# Mutating a nanobody against a gamma-butyrobetaine hydroxylase-like domain

Our target was a gamma-butyrobetaine hydroxylase-like N-terminal domain-containing protein from Alphaproteobacteria.

Target sequence: MGLFSIERTQPVTDSKPWPTEIRLAKDKKQLTVAFDTGESHTFDAEYLRVCSPSAEVQGHSPAQKQTVPGKRDVGIMQIEPVGNYAVRIHFDDLHNTGIFSWDYFLKLARDRDEMWGGYLKDLEAKGLSRDPKPRK

Starting nanobody, numbered sequentially like the target: QVQLVESGGGLVQSGDSLRLSCTASGRTISGFSMGWYRQAPGKRRELVADIMPRGIIIYADSVKGRFTISRDNTKDTVYLQMNSLKPEDTAVYYCNAIDAYTEEKYWGKGTQVTVSS

This is the structural model for those sequences.
């Protein structure tokens, strides 16, 4: 039973990309996720925020999905590990309910043009803006 | 139940190196994300580095290339090697452990690092 547990031997390997490093930029506006495939993806904090997988953003159905305005200047305060499969991102607007899985980061990288473009179109259709409201 | 004890802090000059250690007791750390946070007076506690159970590493970009996090599961210890220290690295450094399955969090009491110019 000691240090030689059979579960420490390698099973058939999964070919799915696995992160090796996550870096939060000094200005807190970008997050970089590097994968064992050698690929590396950098995400603006705004993009992560408005596409957060949280129910507060996605709702419980596609019809409930929120178009979140005013996040041009949002930053990331904290990156919190969740299990072995994700991180929770704490944003400086106090949103912290989104759990970003490794697969979701890959989706965000793959579908960025579609998701970001869709967000901008939705803002325009609703008369909303990326710009935060001025302080009164 | 996990208790975390930091060591290796102290007063050093700019450009010096320090190695922080955090030893866990009560449970093995193999299933934990282990990390270092720091807090300077008047500032928010901020992540410095974290190493997850499968070796995924998170760094604040301000320390990347100067600081290295590592773990030795056989000694239930996580390390932070801090090279090329700067006065802005002055802070209390806290060890943090997060159980990867329960998400229960544990904190050490902190160790002071002071970097003089």
């Amino acid at each position: 039973m000691g240090l030689f547990s059979i579960e420490r031997t390698q099973p058939v390997t999964d070919s799915k990309p696995w992160p090796t490093e996550i870096r939060l930029a000094k200005d807190k506006k970008q997050l970089t996720v590097a994968f064992d495939t050698g690929e590396s993806h950098t995400f603006d904090a705004e993009y992560l925020r408005v596409c957060s997988p949280s129910a507060e953003v996605q709702g419980h159905s596609p019809a409930q999905k929120q178009t979140v305005p005013g996040k041009r200047d949002v930053g990331i305060m904290q990156i919190e590990p969740v299990g072995n499969y994700a991180v929770r991102i704490h944003f400086d607007d106090l949103h912290n309910t989104g759990i970003f899985s490794w697969d979701y980061f890959l989706k965000l990288a793959r579908d960025r043009d579609e998701m970001w473009g869709g967000y901008l179109k939705d803002l325009e259709a609703k008369g909303l803006s990326r710009d935060p409201k001025p302080r009164k | 139940q996990v208790q975390l004890v930091e060591s290796g802090g102290g007063l050093v000059q700019s450009g010096d190196s320090l190695r922080l250690s955090c030893t866990a007791s009560g449970r093995t750390i193999s299933g934990f994300s282990m990390g270092w946070y720091r807090q300077a007076p008047g500032k928010r506690r901020e992540l410095v580095a974290d190493i997850m159970p499968r070796g995924i590493i998170i760094y604040a970009d301000s320390v990347k290339g100067r600081f290295t996090i590592s773990r030795d599961n056989t000694k239930d210890t996580v390390y932070l090697q801090m090279n090329s220290l700067k006065p802005e690295d002055t802070a209390v450094y806290y060890c943090n452990a997060i159980d990867a399955y329960t998400e229960e969090k544990y904190w050490g009491k902190g160790t002071q690092v002071t970097v003089s110019s």

Every structure and binding outcome here was predicted by computer, and none was measured.

## Round 1: Pro53→Val/Ile58→Arg

The Pro53→Val/Ile58→Arg variant was predicted to bind far worse than the starting design. In the binder's CDR2 loop, Pro53 had touched target Asn84, while Ile58 lay against target Ile22 and Ile79. The variant could not be placed reliably. A charge on that greasy patch was a plausible culprit, though we also lost a rigid proline.

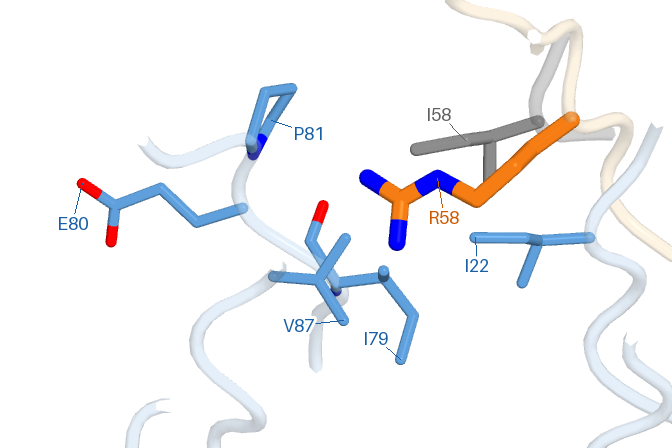
Ile58→Arg laid onto the earlier pose near target Ile22, Ile79 and Pro81, with the old side chain gray, the new one orange and target residues blue. Only one of the repeated predictions is pictured each time, with dashes for its possible hydrogen bonds; the description keeps to bonds found in a majority of the models.

## Round 2: Gly55→Val/Ile58→Thr

Honestly, Gly55→Val/Ile58→Thr looked like a large step backward in the predictions. Binder Gly55 had only grazed target Thr20, and again no convincing complex emerged. Threonine probably covered the hydrophobic patch poorly, and valine may have resisted a backbone turn that glycine allowed.

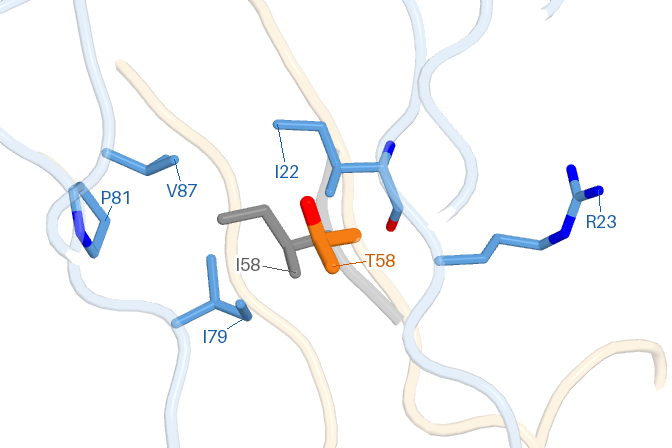
Ile58→Thr laid onto the earlier pose near target Ile22 and Ile79.

## Round 3: Ser33→Asn/Arg54→Asp

With Ser33→Asn/Arg54→Asp, binding was expected to weaken sharply. Binder Ser33, in CDR1, had rested on target Pro81, and Arg54 on target Trp18 and Asn84. The new pose was uncertain, but a short aspartate seemed a poor substitute for arginine's long chain beside an aromatic ring.

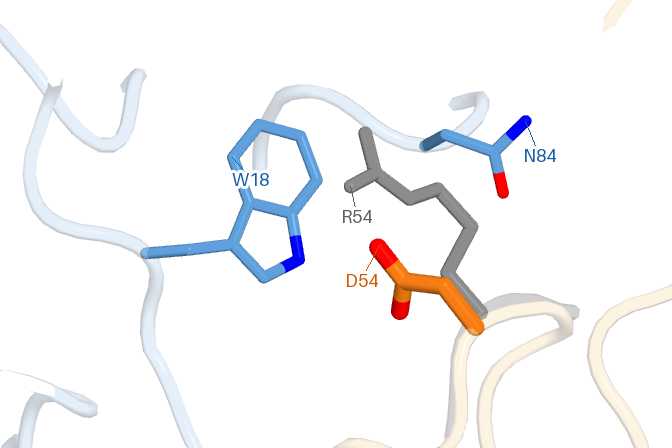
Arg54→Asp laid onto the earlier pose near target Trp18 and Asn84.

## Round 4: Ser33→Glu/Asp50→Val

In summary, Ser33→Glu/Asp50→Val was a major predicted setback. Both original binder residues had met target Pro81, and the variant found no dependable binding mode. Glutamate may have been too bulky, or repelled by target Glu80, though valine could also have contributed.

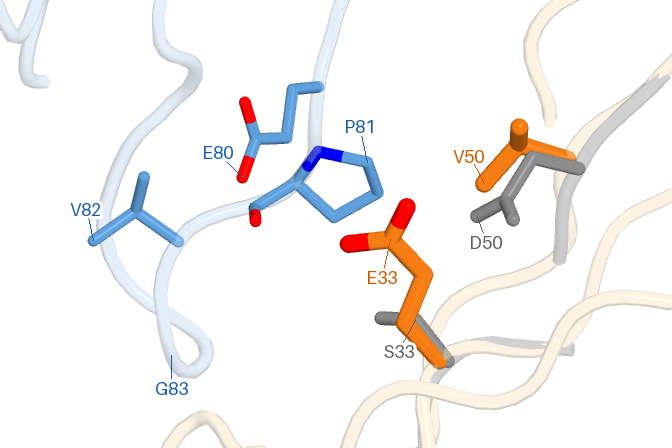
Ser33→Glu/Asp50→Val laid onto the earlier pose near target Glu80 and Pro81.

## Round 5: Ile56→Thr/Ile57→Val

For Ile56→Thr/Ile57→Val, predicted affinity improved. Binder Ile56 had touched target Trp18, Pro19, Ile22 and Trp102. Threonine gave up Trp102 but stayed against Pro19 and Ile22, and hydrogen-bonded to Trp18 and the Pro19 backbone. Its mix of methyl and hydroxyl seemed to suit this partly polar spot.

Binder Val57 kept the backbone hydrogen bonds to target Thr20 and Ile22 and added contact with Glu21. We carried both mutations forward.

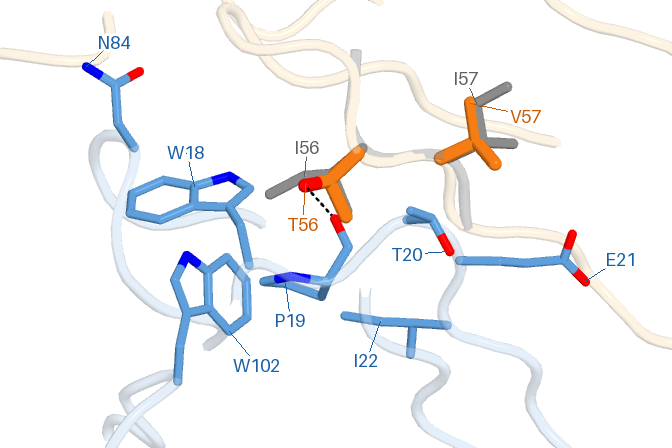
Ile56→Thr/Ile57→Val beside target Trp18, Pro19, Glu21 and Ile22.

## Round 6: Val57→Leu/Tyr59→Glu

The Val57→Leu/Tyr59→Glu variant was a better predicted binder than the best design so far. Both positions kept their backbone bonds, 57 to target Thr20 and Ile22, and 59 to Ile22 and Leu24. Yet both stopped resting against target Glu21, and Glu59 put a like charge beside it.

Any benefit may have come from elsewhere: binder Glu46 gained a salt bridge to target Lys28, and binder Ile58 reached target Pro81. Both mutations stayed.

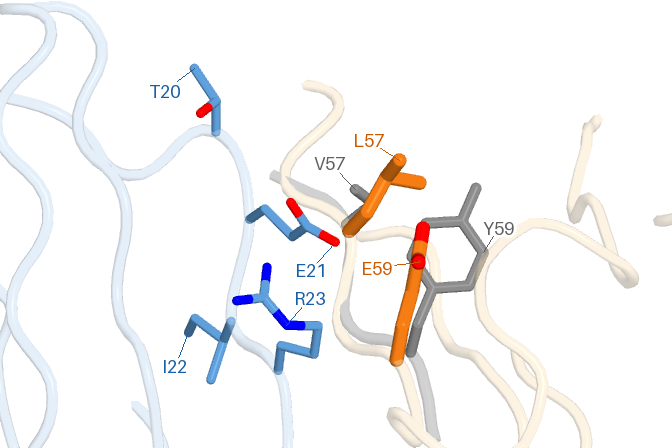
Val57→Leu/Tyr59→Glu beside target Thr20, Glu21 and Ile22.

## Round 7: Met52→Leu/Glu59→Arg

Met52→Leu/Glu59→Arg looked like a wash in the predictions. Binder Arg59 turned the like-charge pairing with target Glu21 into a salt bridge. However, Leu52 kept only target Pro81 and Trp102, losing methionine's reach to Asn84, and binder residues 53, 56 and 58 each shed a contact. Gains and losses may have cancelled, and we kept neither mutation.

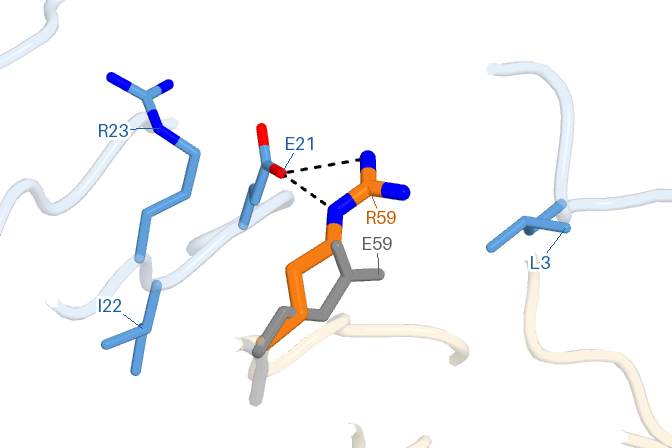
Glu59→Arg beside target Glu21 and Arg23.

## Round 8: Leu57→Ile/Glu104→Pro

With Leu57→Ile/Glu104→Pro, binding was expected to fall steeply. Binder residue 57 retained its backbone bonds, and residue 104, in CDR3, had no lasting target contact before or after, so the contacts offered no explanation. Since isoleucine had served at 57 originally, I suspected that proline distorted CDR3.

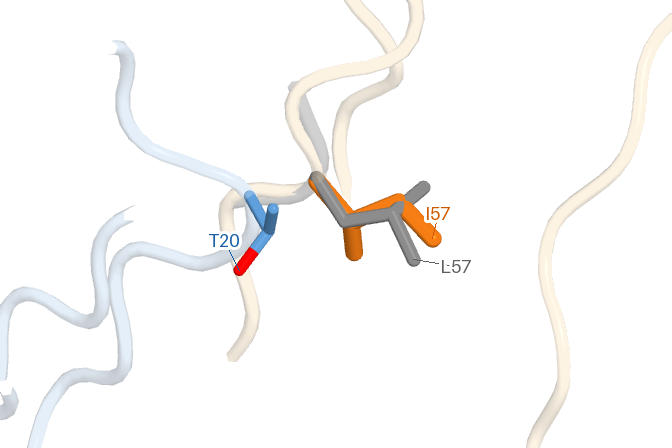
Leu57→Ile beside target Thr20.

## Round 9: Leu57→Gln/Ile98→Leu

The verdict on Leu57→Gln/Ile98→Leu was a large predicted setback. Binder Gln57 still bonded to the target backbone, and Leu98, in CDR3, touched target Pro81 as isoleucine had. Those unchanged contacts left the drop unexplained.

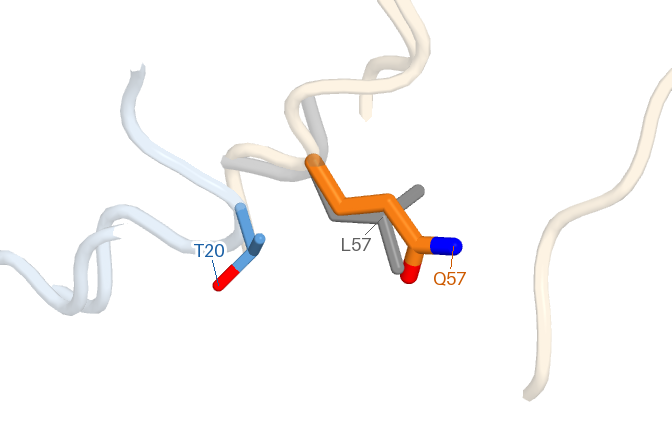
Leu57→Gln beside target Thr20.

## Round 10: Thr56→Ser/Lys105→Gly

Predicted affinity for Thr56→Ser/Lys105→Gly was compromised. Binder Ser56 kept the hydrogen bond to target Pro19 but, lacking threonine's methyl, lost Ile22. In CDR3, glycine erased the salt bridge from binder Lys105 to target Glu80. Either loss could have mattered.

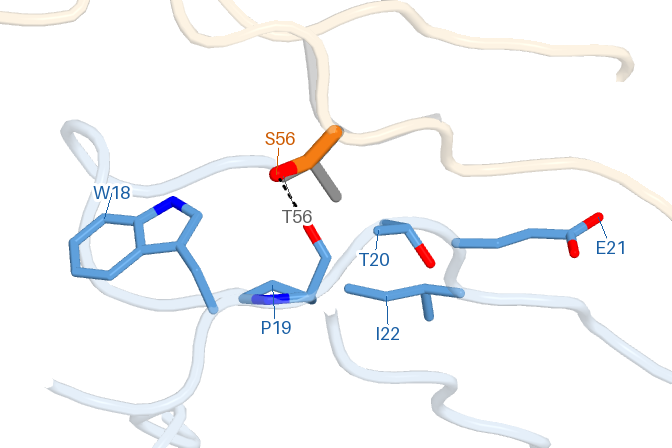
Thr56→Ser beside target Pro19 and Ile22.

## Round 11: Thr56→Val/Ile98→Ser

The Thr56→Val/Ile98→Ser variant was modelled as a worse binder than the best design so far. Binder Val56 preserved contact with target Pro19 and Ile22 but had no hydroxyl for the hydrogen bond. Ser98 only brushed target Pro81. Together with the previous round, this suggested that both halves of threonine helped, although neither test isolated it.

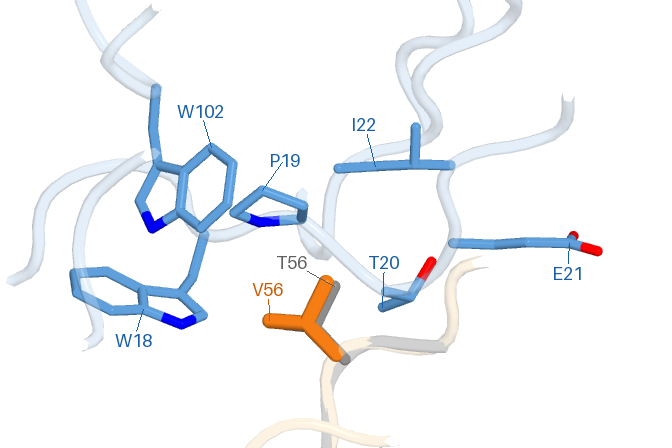
Thr56→Val beside target Pro19 and Ile22.

## Round 12: Glu59→Tyr/Ala100→Asp

Glu59→Tyr/Ala100→Asp looked like a step backward in predicted binding. Binder Tyr59 regained its contact with target Glu21, while Asp100 sat against target Gly83 as alanine had, and binder Pro53 lost target Asn84. Perhaps a charge beside the Gly83 backbone was costly, or the return to tyrosine undid an earlier gain.

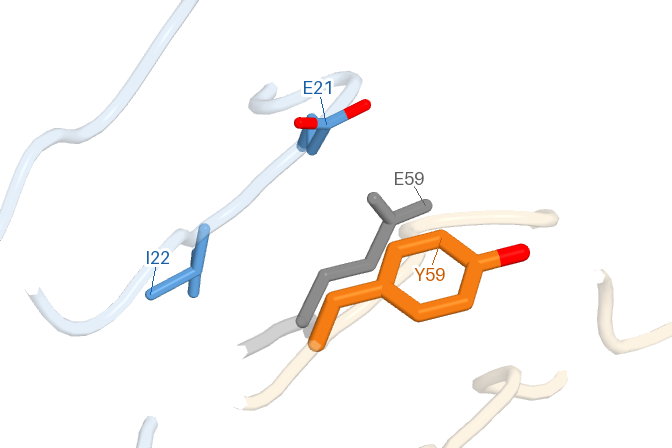
Glu59→Tyr beside target Glu21 and Ile22.

## Round 13: Gly55→Ser/Ile58→Met

With Gly55→Ser/Ile58→Met, binding was expected to weaken greatly. Binder Ile58 had been covering target Ile22, Ile79 and Pro81, and the variant had no trustworthy pose. Methionine is hydrophobic too, so either isoleucine's branched shape mattered or losing binder Gly55 was damaging in itself.

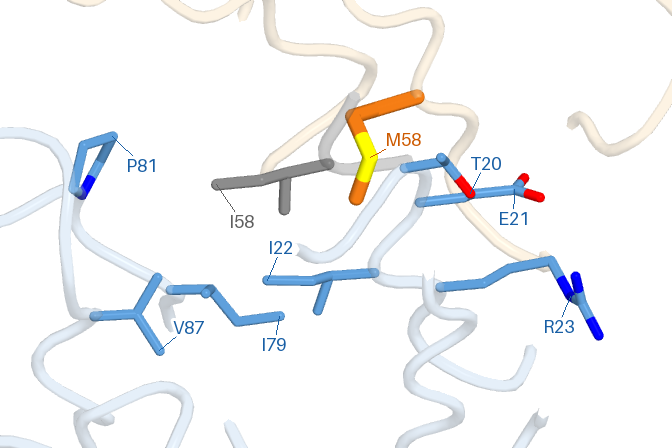
Ile58→Met laid onto the earlier pose near target Ile22, Ile79 and Pro81.

## Round 14: Gly55→Asn/Ile58→Glu

In short, Gly55→Asn/Ile58→Glu was a severe predicted setback. The binder's position became uncertain again. Asparagine can often stand in for glycine in turns, so my suspicion fell on burying glutamate against the target's isoleucines.

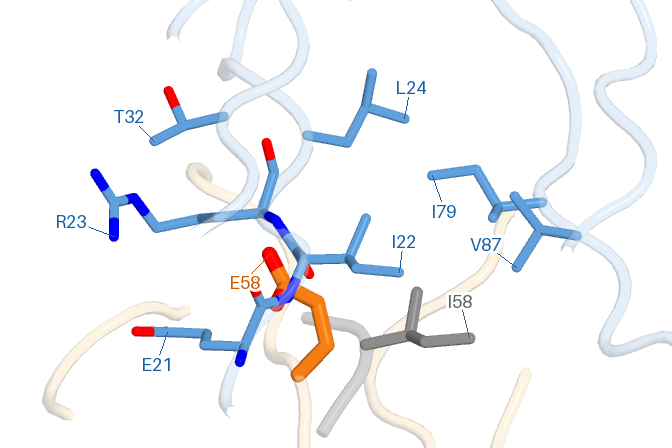
Ile58→Glu laid onto the earlier pose near target Ile22 and Ile79.

## Round 15: Ser33→Gly/Ile58→Pro

Computed affinity for Ser33→Gly/Ile58→Pro was badly compromised. Both original binder residues had touched target Pro81, and no reliable complex formed without them. Proline may also have bent the stretch where binder residues 57 and 59 paired with the target's backbone.

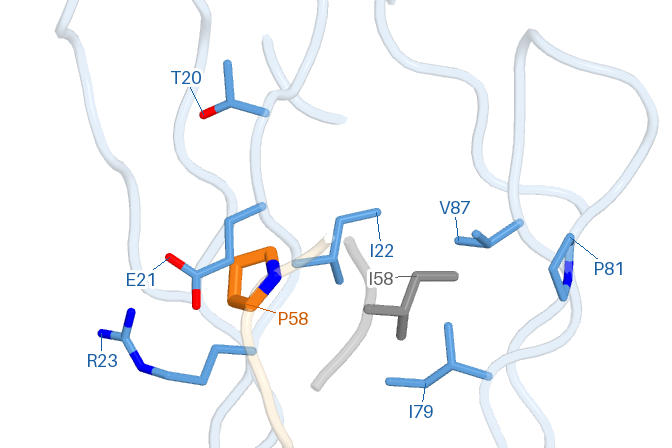
Ile58→Pro laid onto the earlier pose near target Ile22, Ile79 and Pro81.

## Round 16: Ser33→Tyr/Pro53→Leu

The Ser33→Tyr/Pro53→Leu variant was predicted to bind far worse than the best design so far. Binder Tyr33 touched target Pro81 and Gly83 and even hydrogen-bonded to the Gly83 backbone. But binder Ala100 lost Gly83, and Leu53 hardly reached target Asn84. The ring may have displaced CDR3, or CDR2 may have needed its proline.

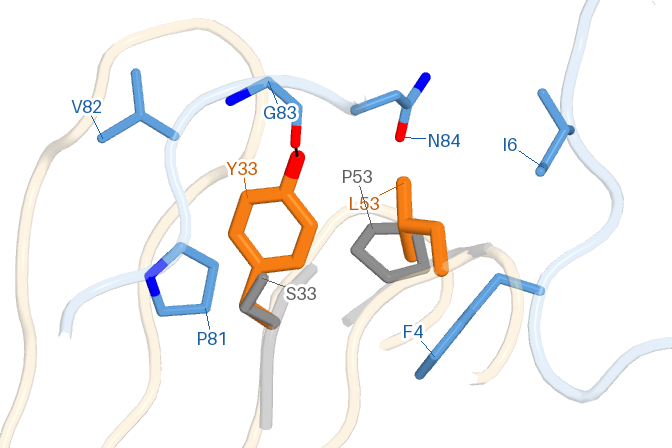
Ser33→Tyr/Pro53→Leu beside target Pro81, Gly83 and Asn84.

## Round 17: Arg54→Tyr/Glu59→Met

Honestly, Arg54→Tyr/Glu59→Met looked like a draw in the predictions. Binder Tyr54 kept arginine's contact with target Trp18 and added a hydrogen bond to Asn84, while binder Pro53 lost Asn84. Met59 removed the like charge near target Glu21, touched Arg23 and preserved the backbone bonds. Both positions seemed to allow some variety, but we kept neither mutation.

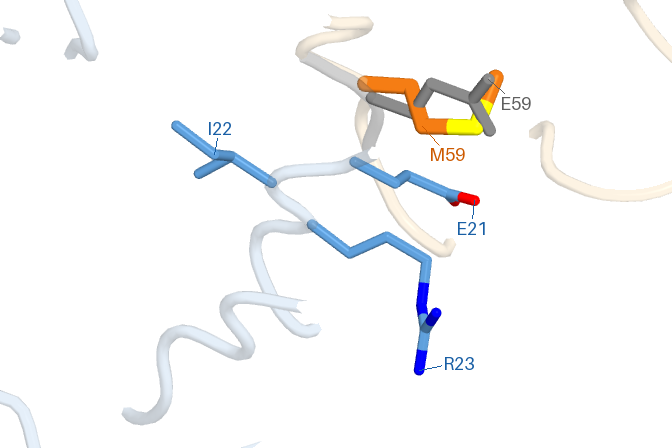
Glu59→Met beside target Glu21 and Arg23.

## Round 18: Tyr101→Glu/Glu103→Gln

With Tyr101→Glu/Glu103→Gln, binding was expected to strengthen. In CDR3, binder Glu103 had only skimmed target Val82. Glutamine settled against it and hydrogen-bonded to the backbone of target Pro81 and Gly83, plausibly because its amide can donate hydrogen bonds where a carboxylate cannot. Binder residue 101 made no persistent contact either way, though an indirect effect remained possible. We kept both.

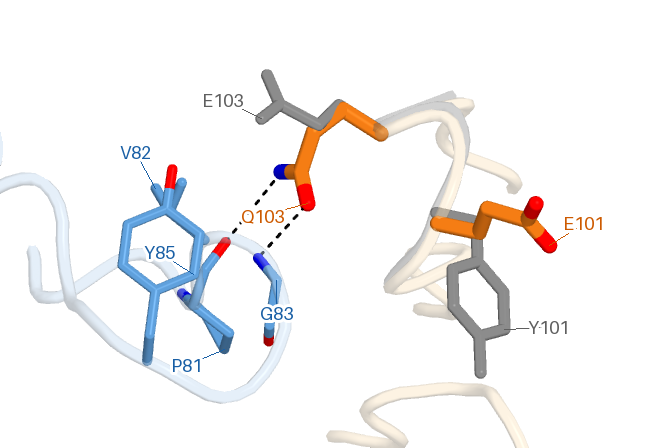
Tyr101→Glu/Glu103→Gln near target Pro81, Val82 and Gly83.

## What this target wants from a binder

That round gave the best design overall, with a confident modelled interface and far better predicted binding than the start. It carried Ile56→Thr/Ile57→Leu/Tyr59→Glu/Tyr101→Glu/Glu103→Gln.

Final sequence: QVQLVESGGGLVQSGDSLRLSCTASGRTISGFSMGWYRQAPGKRRELVADIMPRGTLIEADSVKGRFTISRDNTKDTVYLQMNSLKPEDTAVYYCNAIDAETQEKYWGKGTQVTVSS

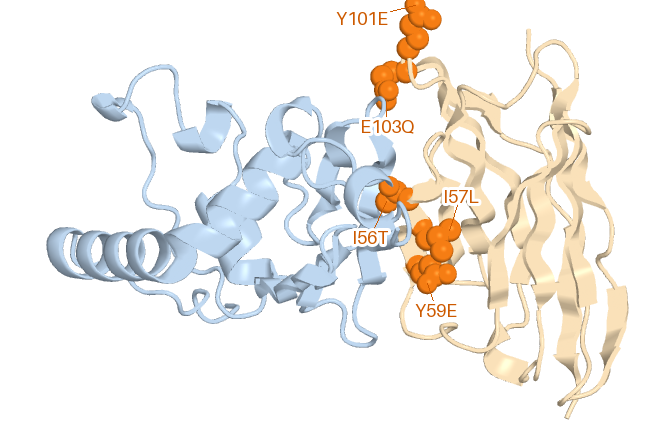
The final complex, with the target pale blue, the binder pale orange and side chains that differ from the start as orange spheres.

The predictions favored a binder that paired its backbone, at residues 57, 59 and 61, with target Thr20, Ile22 and Leu24. The side chain at 59 could vary, but the best designs all kept Ile58 on the hydrophobic patch around target Ile22, Ile79 and Pro81.

Around that core, they favored threonine at binder 56, a long or aromatic residue at 54 beside target Trp18, and a hydrophobic one at 52. Along target Pro81 to Gly83, they favored small binder residues at 33 and 100, isoleucine at 98 and an amide at 103. Salt bridges completed the interface, joining binder Glu46, Asp61, Lys64 and Lys105 to target Lys28, Arg23, Glu21 and Glu80, respectively.

They disfavored every variant that replaced binder Ser33, Pro53, Gly55, Ile58 or Ile98, and the one with proline at 104. Since mutations always came in pairs, those warnings applied to combinations, and no single residue was proven essential.